What a Nanobody Needs to Hold an NHL-Repeat Surface

Picture the patch of target that this binder covers: a few strands carrying small, greasy side chains, ringed by loops rich in glycine and polar residues, with positive charges near the rim. The target is an NHL repeat-containing protein from the rotifer Rotaria sp. Silwood1, and the binder is a nanobody. NHL repeats typically fold into the blades of a propeller.

Target sequence: MDENGSLYITDGGKNEVRRYRRGESQGTVVAGGNGYGNRLDQLSYPRYVFVDRDHSVYVSDEGNHRVMKWMEGAKQGIVVAGGQGQGNDLTQLSYPLGVVVDQLGTVYVADRGNNRIMRWPKGATQGSVIVGGNGK
Starting binder sequence: QVQLVESGGGLVQPRGSLRLSCAASGFIFSILYVSWYRQAPGKEREMVSTIRIGNGDTNYSDSVKGRFTISRDNAKNTVYLHMNSLKPEDTAVYYCNASTREEQPWGQGTQVTVSS

Predicted starting complex, target first:
Amino acid sequence: MDENGSLYITDGGKNEVRRYRRGESQGTVVAGGNGYGNRLDQLSYPRYVFVDRDHSVYVSDEGNHRVMKWMEGAKQGIVVAGGQGQGNDLTQLSYPLGVVVDQLGTVYVADRGNNRIMRWPKGATQGSVIVGGNGK
Amino acid sequence: QVQLVESGGGLVQPRGSLRLSCAASGFIFSILYVSWYRQAPGKEREMVSTIRIGNGDTNYSDSVKGRFTISRDNAKNTVYLHMNSLKPEDTAVYYCNASTREEQPWGQGTQVTVSS
Repeated sequence: MDENGSLYITDGGKNEVRRYRRGESQGTVVAGGNGYGNRLDQLSYPRYVFVDRDHSVYVSDEGNHRVMKWMEGAKQGIVVAGGQGQGNDLTQLSYPLGVVVDQLGTVYVADRGNNRIMRWPKGATQGSVIVGGNGK
Repeated sequence: QVQLVESGGGLVQPRGSLRLSCAASGFIFSILYVSWYRQAPGKEREMVSTIRIGNGDTNYSDSVKGRFTISRDNAKNTVYLHMNSLKPEDTAVYYCNASTREEQPWGQGTQVTVSS
């Protein structure tokens, strides 16, 4: 829910995130909504959403092993974490779930398939493991 | 930052072929995806094709599958759109778009016109 009382809901079946403003019965697609797939305008089983103060939507795109940022009004997302295939390299994620973003744009993601939490500074080419990891 | 320059547009007859180029410069190691979009007069900009730089995976819109091919030349930092079997419906300004983890810069566009 954002500061205006809008609710953001992931829909894994439709592979989209919808925003519902106060009093609306119909939401607006704010991320995905172009079918199941791995294009930058698609999502695959989106799981969690975080909304920043600029109304950018960060979504854990579980099936594509990436975290995406969709700016308000954008027609496609930016891959801000992972997205280099499923795996445990520092450029990769495996079945990402929970996501939070700080005021600097740093992404913290629960990299569930690798049993780790990763930190991805804004624009970083790879993340770092802050909890868990290989052999843990 | 990343800069993109498209070239190769022009006037072509139906069923003809054309190759568009998207030359990248600047911080090219940050580029994860390069896409071609197009915008016909009075229409919204629509995705045509995408290539994932890391592994070469490609995607195409249904309207161009089997006719268009996206490819890359790493030595020249250039992505191509090979357009075959062109139709009047393919007439549009074609834009190159790169996606990094921070920004998605656009090129200036190149006009493709398929005459009747």

Residues are numbered sequentially along each chain. Everything here, structures and verdicts alike, is a computer model's opinion of the interface; nothing was measured in a laboratory.

How does the starting design sit? In the model, the binder's CDR1 residue Y33 rests on the target's L40 and V79. From CDR2, R52 and N59 reach the target's loops. In CDR3, R101 lies against the target's A81, W120 and G123 and hydrogen-bonds to the backbone of G82 and A124, while Q104 covers Q76 and I78. The framework adds a salt bridge from E44 to the target's K75. Each step below changes the incumbent, the best design so far.

Take R52H, T100M, R101Y and E102L together. R52 bonds to the backbone of the target's G83 and Q84, T100 grazes I78 and V79, R101 makes the contacts just described, and E102 lies against K122 and G123. Would these mutations make the binder better? Probably not; it is predicted to be far worse, and the incumbent stays. The model no longer settles on a confident placement. One plausible reason is that tyrosine at 101 gives up arginine's charge and reach, but the mutations came as a group.

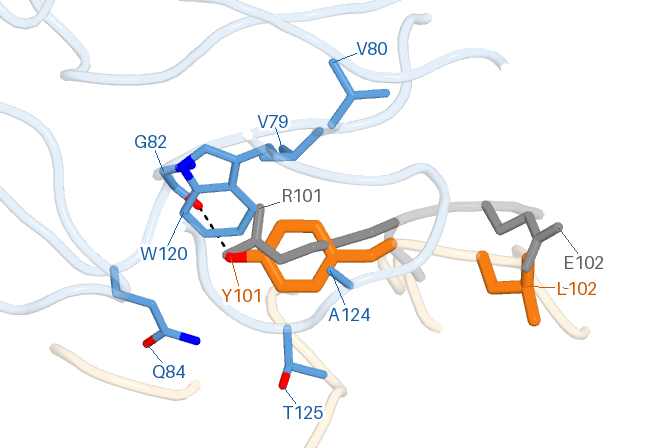
R101Y and E102L in close-up, old side chains gray, new ones orange and target residues blue, including V80, G82, W120 and A124. Throughout, dashed lines are the polar contacts of just the one model drawn; the discussion ignores those that don't recur across predictions.

Now Y33V with S99D. Y33 covers the target's L40 and V79; S99, in CDR3, only brushes L40, G77 and I78. Should this pair be avoided? Yes, predicted binding drops sharply, and the incumbent stands. No reliable pose remains. Valine lacks tyrosine's ring and hydroxyl, while aspartate brings a charge near greasy residues; either could be to blame.

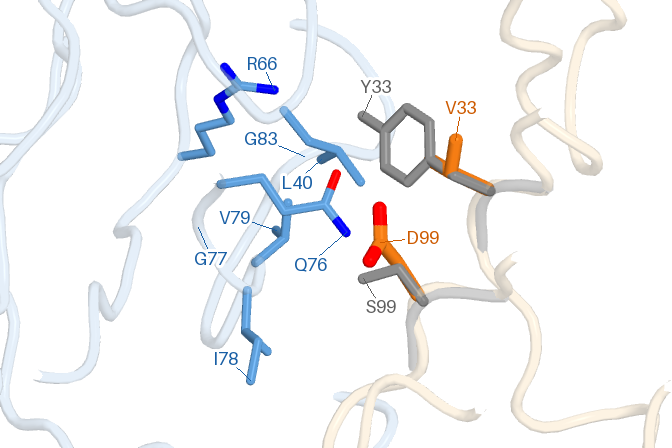
Y33V and S99D laid onto the earlier design's pose, near the target's L40, R66, I78 and V79.

What about G54Y, in CDR2, where glycine scarcely meets the target's Q84? Is the variant an upgrade or a downgrade? An upgrade, by the model's reckoning, and it becomes the incumbent. Y54 now lies on Q84, probably because an aromatic ring offers surface that glycine lacks. The neighbors shift too: the binder's L32 covers the target's V79, and Y33 hydrogen-bonds to R66 while leaving V79.

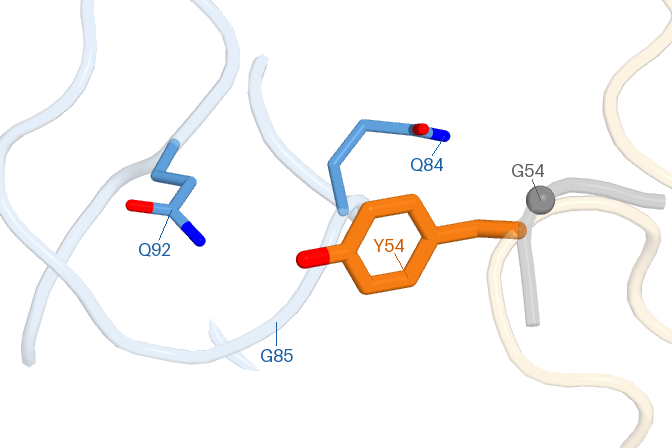
G54Y beside the target's Q84, G85 and Q92.

Next, Y33W and R101L. Y33 now hydrogen-bonds to R66 and to the backbone of N38, and rests on L40; R101 touches V80, W120 and G123 and holds the backbone of G82 and A124. Would swapping both make the binder better? Probably not; the prediction is far worse, and the incumbent is kept. Confidence in the pose vanishes. Leucine cannot supply arginine's side-chain hydrogen bonds, a likely cost, though tryptophan's share is unknown.

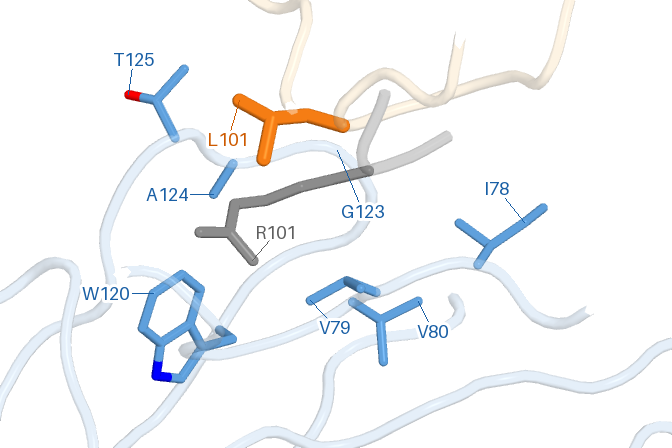
R101L laid onto the earlier design's pose, near the target's V80, W120, G123 and A124.

Consider E103D, in CDR3, where the glutamate has no steady contact with the target. Should it be avoided? Not necessarily; the model calls it neutral, and the incumbent is unchanged. D103 merely grazes the target's I78. The charge is the same and the side chain only slightly shorter, so a small effect seems reasonable.

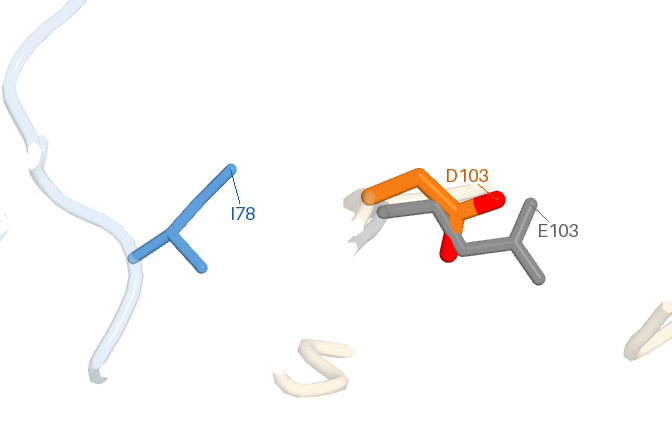
E103D beside the target's I78.

Y54R and E102S come as a pair. Y54 covers the target's Q84, and E102 lies against K122 and G123. Upgrade or downgrade? A steep downgrade, according to the prediction, so the incumbent remains. The interface is no longer placed with confidence. Arginine gives up the aromatic ring and serine gives up both bulk and charge, but the pair cannot tell us which loss matters.

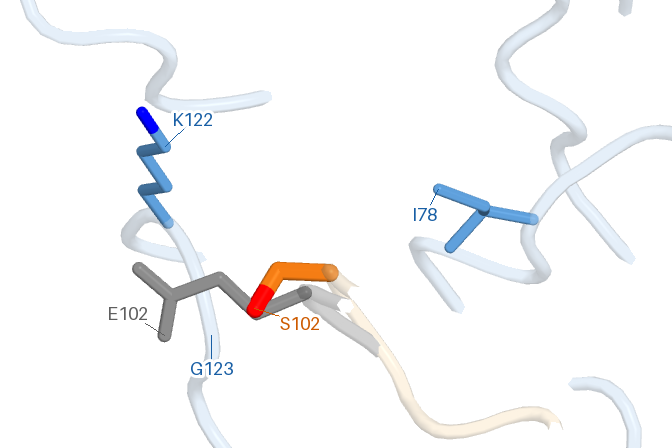
E102S laid onto the earlier design's pose, near the target's I78, K122 and G123.

Then R52K, T100D, E102Y and Q104P. In this incumbent, R52 sits uncomfortably close to the target's R66, like charge facing like. T100 and E102 keep their earlier neighbors, and Q104 touches Q76 and I78 and bonds to the backbone of G77. Would this set improve matters? Probably not; it is modelled as far worse and is dropped. The model finds no dependable pose. Lysine keeps the awkward positive charge, and proline's side chain cannot replace glutamine's hydrogen bond, so there are at least two suspects.

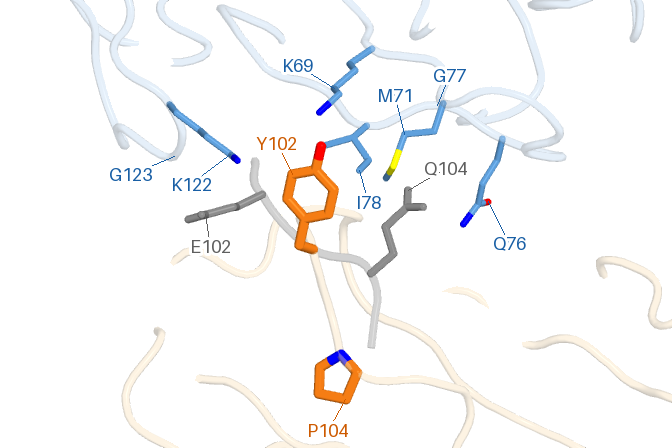
E102Y and Q104P laid onto the earlier design's pose, near the target's Q76, G77, I78 and K122.

Y33F, alone, removes just one hydroxyl from the residue that bonds to R66 and the backbone of N38 and rests on L40. Should it be avoided? Yes, binding is predicted to weaken, and the incumbent holds. F33 still covers the target's L40, but both hydrogen bonds are gone. Here the mutation stands by itself, so the lost hydroxyl is the natural explanation.

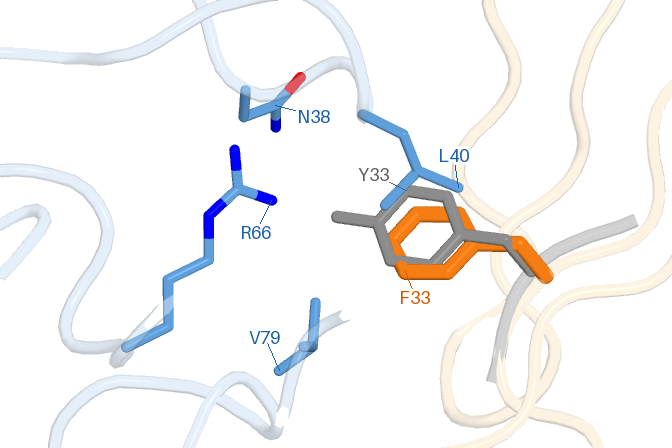
Y33F beside the target's N38, L40, R66 and V79.

T100V is also a lone mutation. The threonine, in CDR3, only skims the target's I78 and V79. Is valine there an upgrade or a downgrade? A downgrade, and a large one in the prediction; the incumbent stays. The confident pose is lost. Valine is similar in size but lacks the hydroxyl, yet such faint contacts do not explain so large a fall.

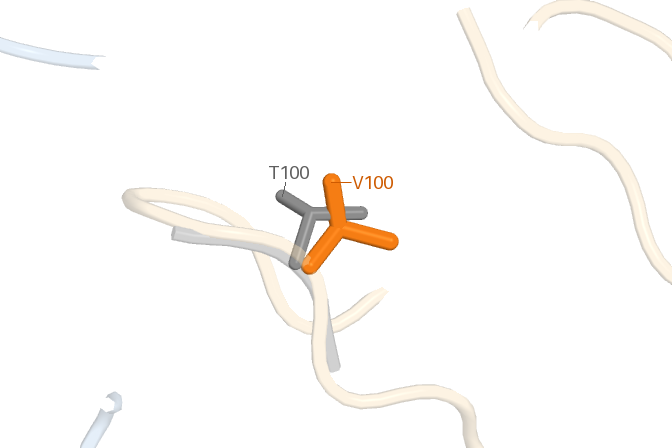
T100V, with no target residue close enough to be drawn.

Y33L is joined by Y54Q: the first replaces the tyrosine that meets N38, L40 and R66, the second the one lying on Q84. Would the binder gain? Probably not; it is predicted to be far worse, and neither mutation is carried forward. The model cannot place the complex securely. Both changes discard an aromatic ring, which may well be the trouble.

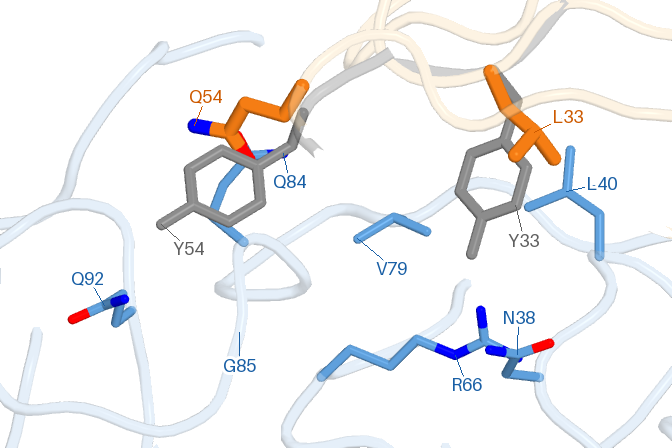
Y33L and Y54Q laid onto the earlier design's pose, near the target's N38, L40, R66 and Q84.

Suppose Y33F returns, now with T100M. The tyrosine has the same partners, and T100 still only skims I78 and V79. Should the combination be avoided? Yes, computed binding falls far below the incumbent's, which stays. No trustworthy pose survives. F33 again lacks the hydroxyl; methionine's part cannot be separated out.

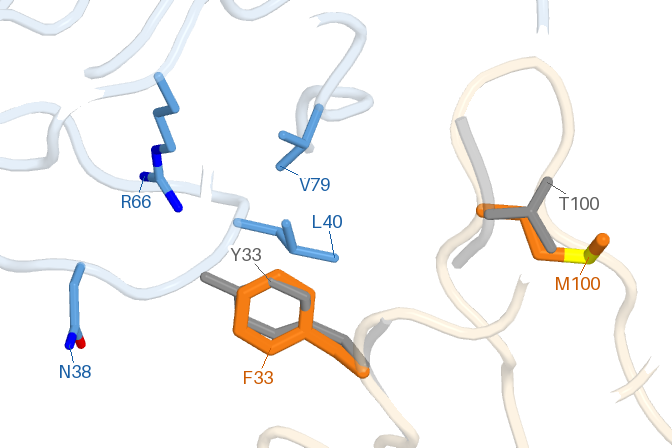
Y33F and T100M laid onto the earlier design's pose, near the target's N38, L40, R66 and V79.

L32I, R52L, Y54S and S99M change several contacts at once: L32 on the target's V79, R52 near R66, Y54 on Q84, and S99 brushing L40, G77 and I78. Upgrade or downgrade? A downgrade, predicted to be large, and the incumbent is retained. The pose is uncertain again. Serine at 54 is too small to replace tyrosine's surface, one possible cause among several.

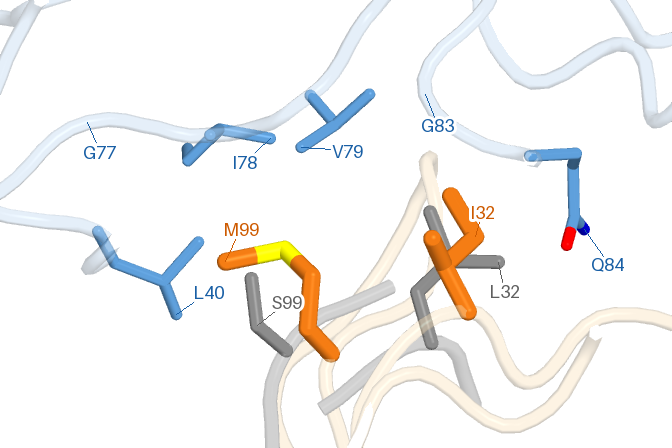
S99M and L32I near the target's L40, G77, I78 and V79.

V34M and R52L leave those other positions alone. V34, in CDR1, has no steady target contact, and R52 still crowds R66. Would the pair make the binder better? Probably, yes; the model prefers it, and it becomes the incumbent. L52 only grazes the target's N38, while the binder's N59 gains a hydrogen bond to N38. Removing a positive charge from beside R66 is the likeliest benefit, though M34, still without contact, may contribute indirectly.

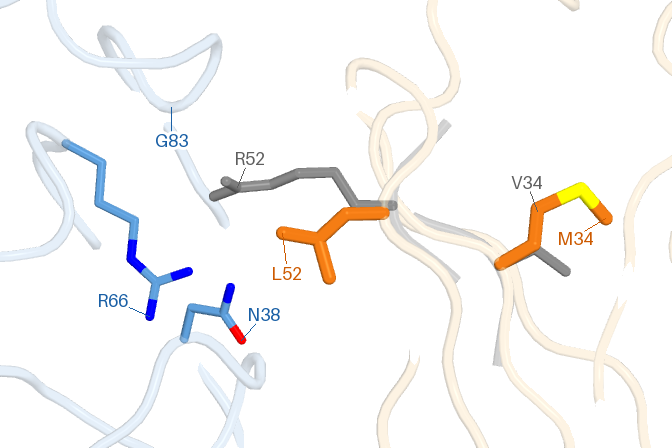
R52L and V34M near the target's N38, R66 and G83.

Now L32K, D57N, R101I and E102D. L32 covers V79, D57 grazes N38, R101 holds the backbone of G82 and A124 against W120 and G123, and E102 touches G123. Should this group be avoided? Yes, predicted binding drops a great deal, and the incumbent remains. The binder shifts on the target. D102 forms salt bridges with the target's K69 and K122, but R101's old hold is gone, as are Y33's bonds to N38 and R66 and Y54's contact with Q84. The new charge pairs apparently do not repay those losses.

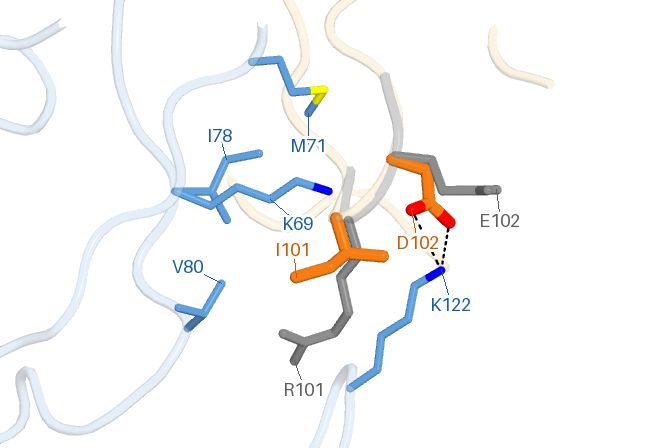
R101I and E102D, with the old binder laid onto the new pose, near the target's K69, V80 and K122.

Finally F29S, T50Q, E102I and E103D. Neither F29 nor E103 has a steady target contact; T50, in CDR2, skims R39, and E102 rests on G123. Is the variant an upgrade or a downgrade? An upgrade, the model predicts, and it replaces the incumbent. Q50 now lies on the target's L40 and bonds to its backbone, I102 keeps to G123, and D103 grazes I78. Glutamine's longer, polar side chain plausibly helps, but the credit remains shared.

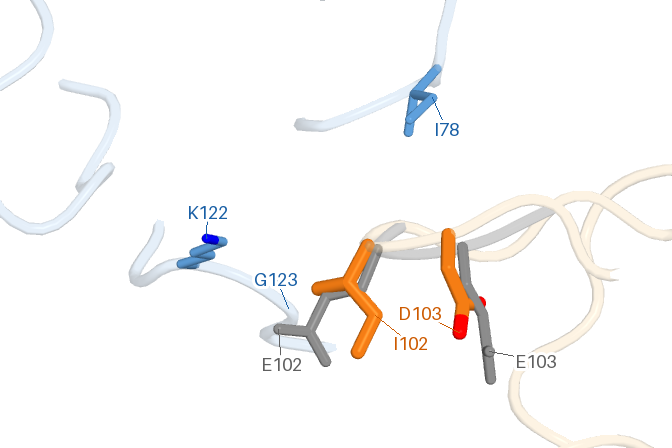
E102I and E103D near the target's I78, K122 and G123.

That last variant is the overall best, predicted to be far better than the start. It carries F29S, V34M, T50Q, R52L, G54Y, E102I and E103D.

Final binder sequence: QVQLVESGGGLVQPRGSLRLSCAASGFISSILYMSWYRQAPGKEREMVSQILIYNGDTNYSDSVKGRFTISRDNAKNTVYLHMNSLKPEDTAVYYCNASTRIDQPWGQGTQVTVSS

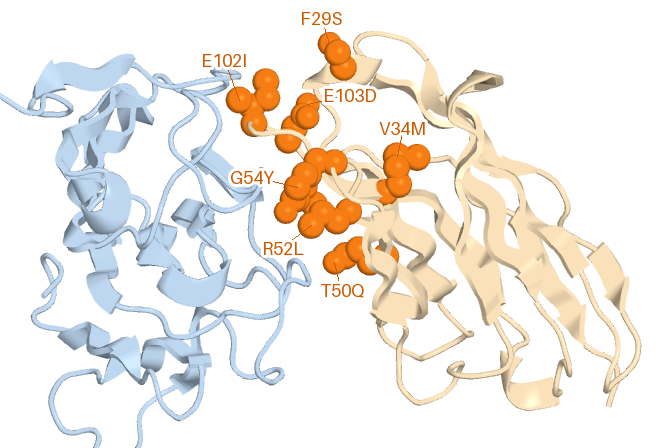
The whole final complex, target pale blue and binder pale orange, with the side chains that differ from the start as orange spheres.

So what does this target want from a binder? The predictions favor tyrosine at 33, whose ring covers L40 and whose hydroxyl serves N38 and R66; phenylalanine alone weakens it. They favor a broad aromatic at 54 over Q84, and arginine at 101, reaching the backbone of G82 and A124 beside W120. Every replacement tried at 101 did badly, though always in company. Keep T100 as well, even without a clear reason, since valine alone was costly. At 50, a longer polar side chain that can reach L40's backbone looks promising. At 52, avoid a positive charge facing R66; leucine did well with V34M but not in a larger group. Position 102 is less settled: isoleucine appears in the best design, while leucine, serine, tyrosine and aspartate all appeared in failed groups. Position 103 tolerates aspartate. Above all, the predictions favor protecting the anchoring contacts before adding new ones.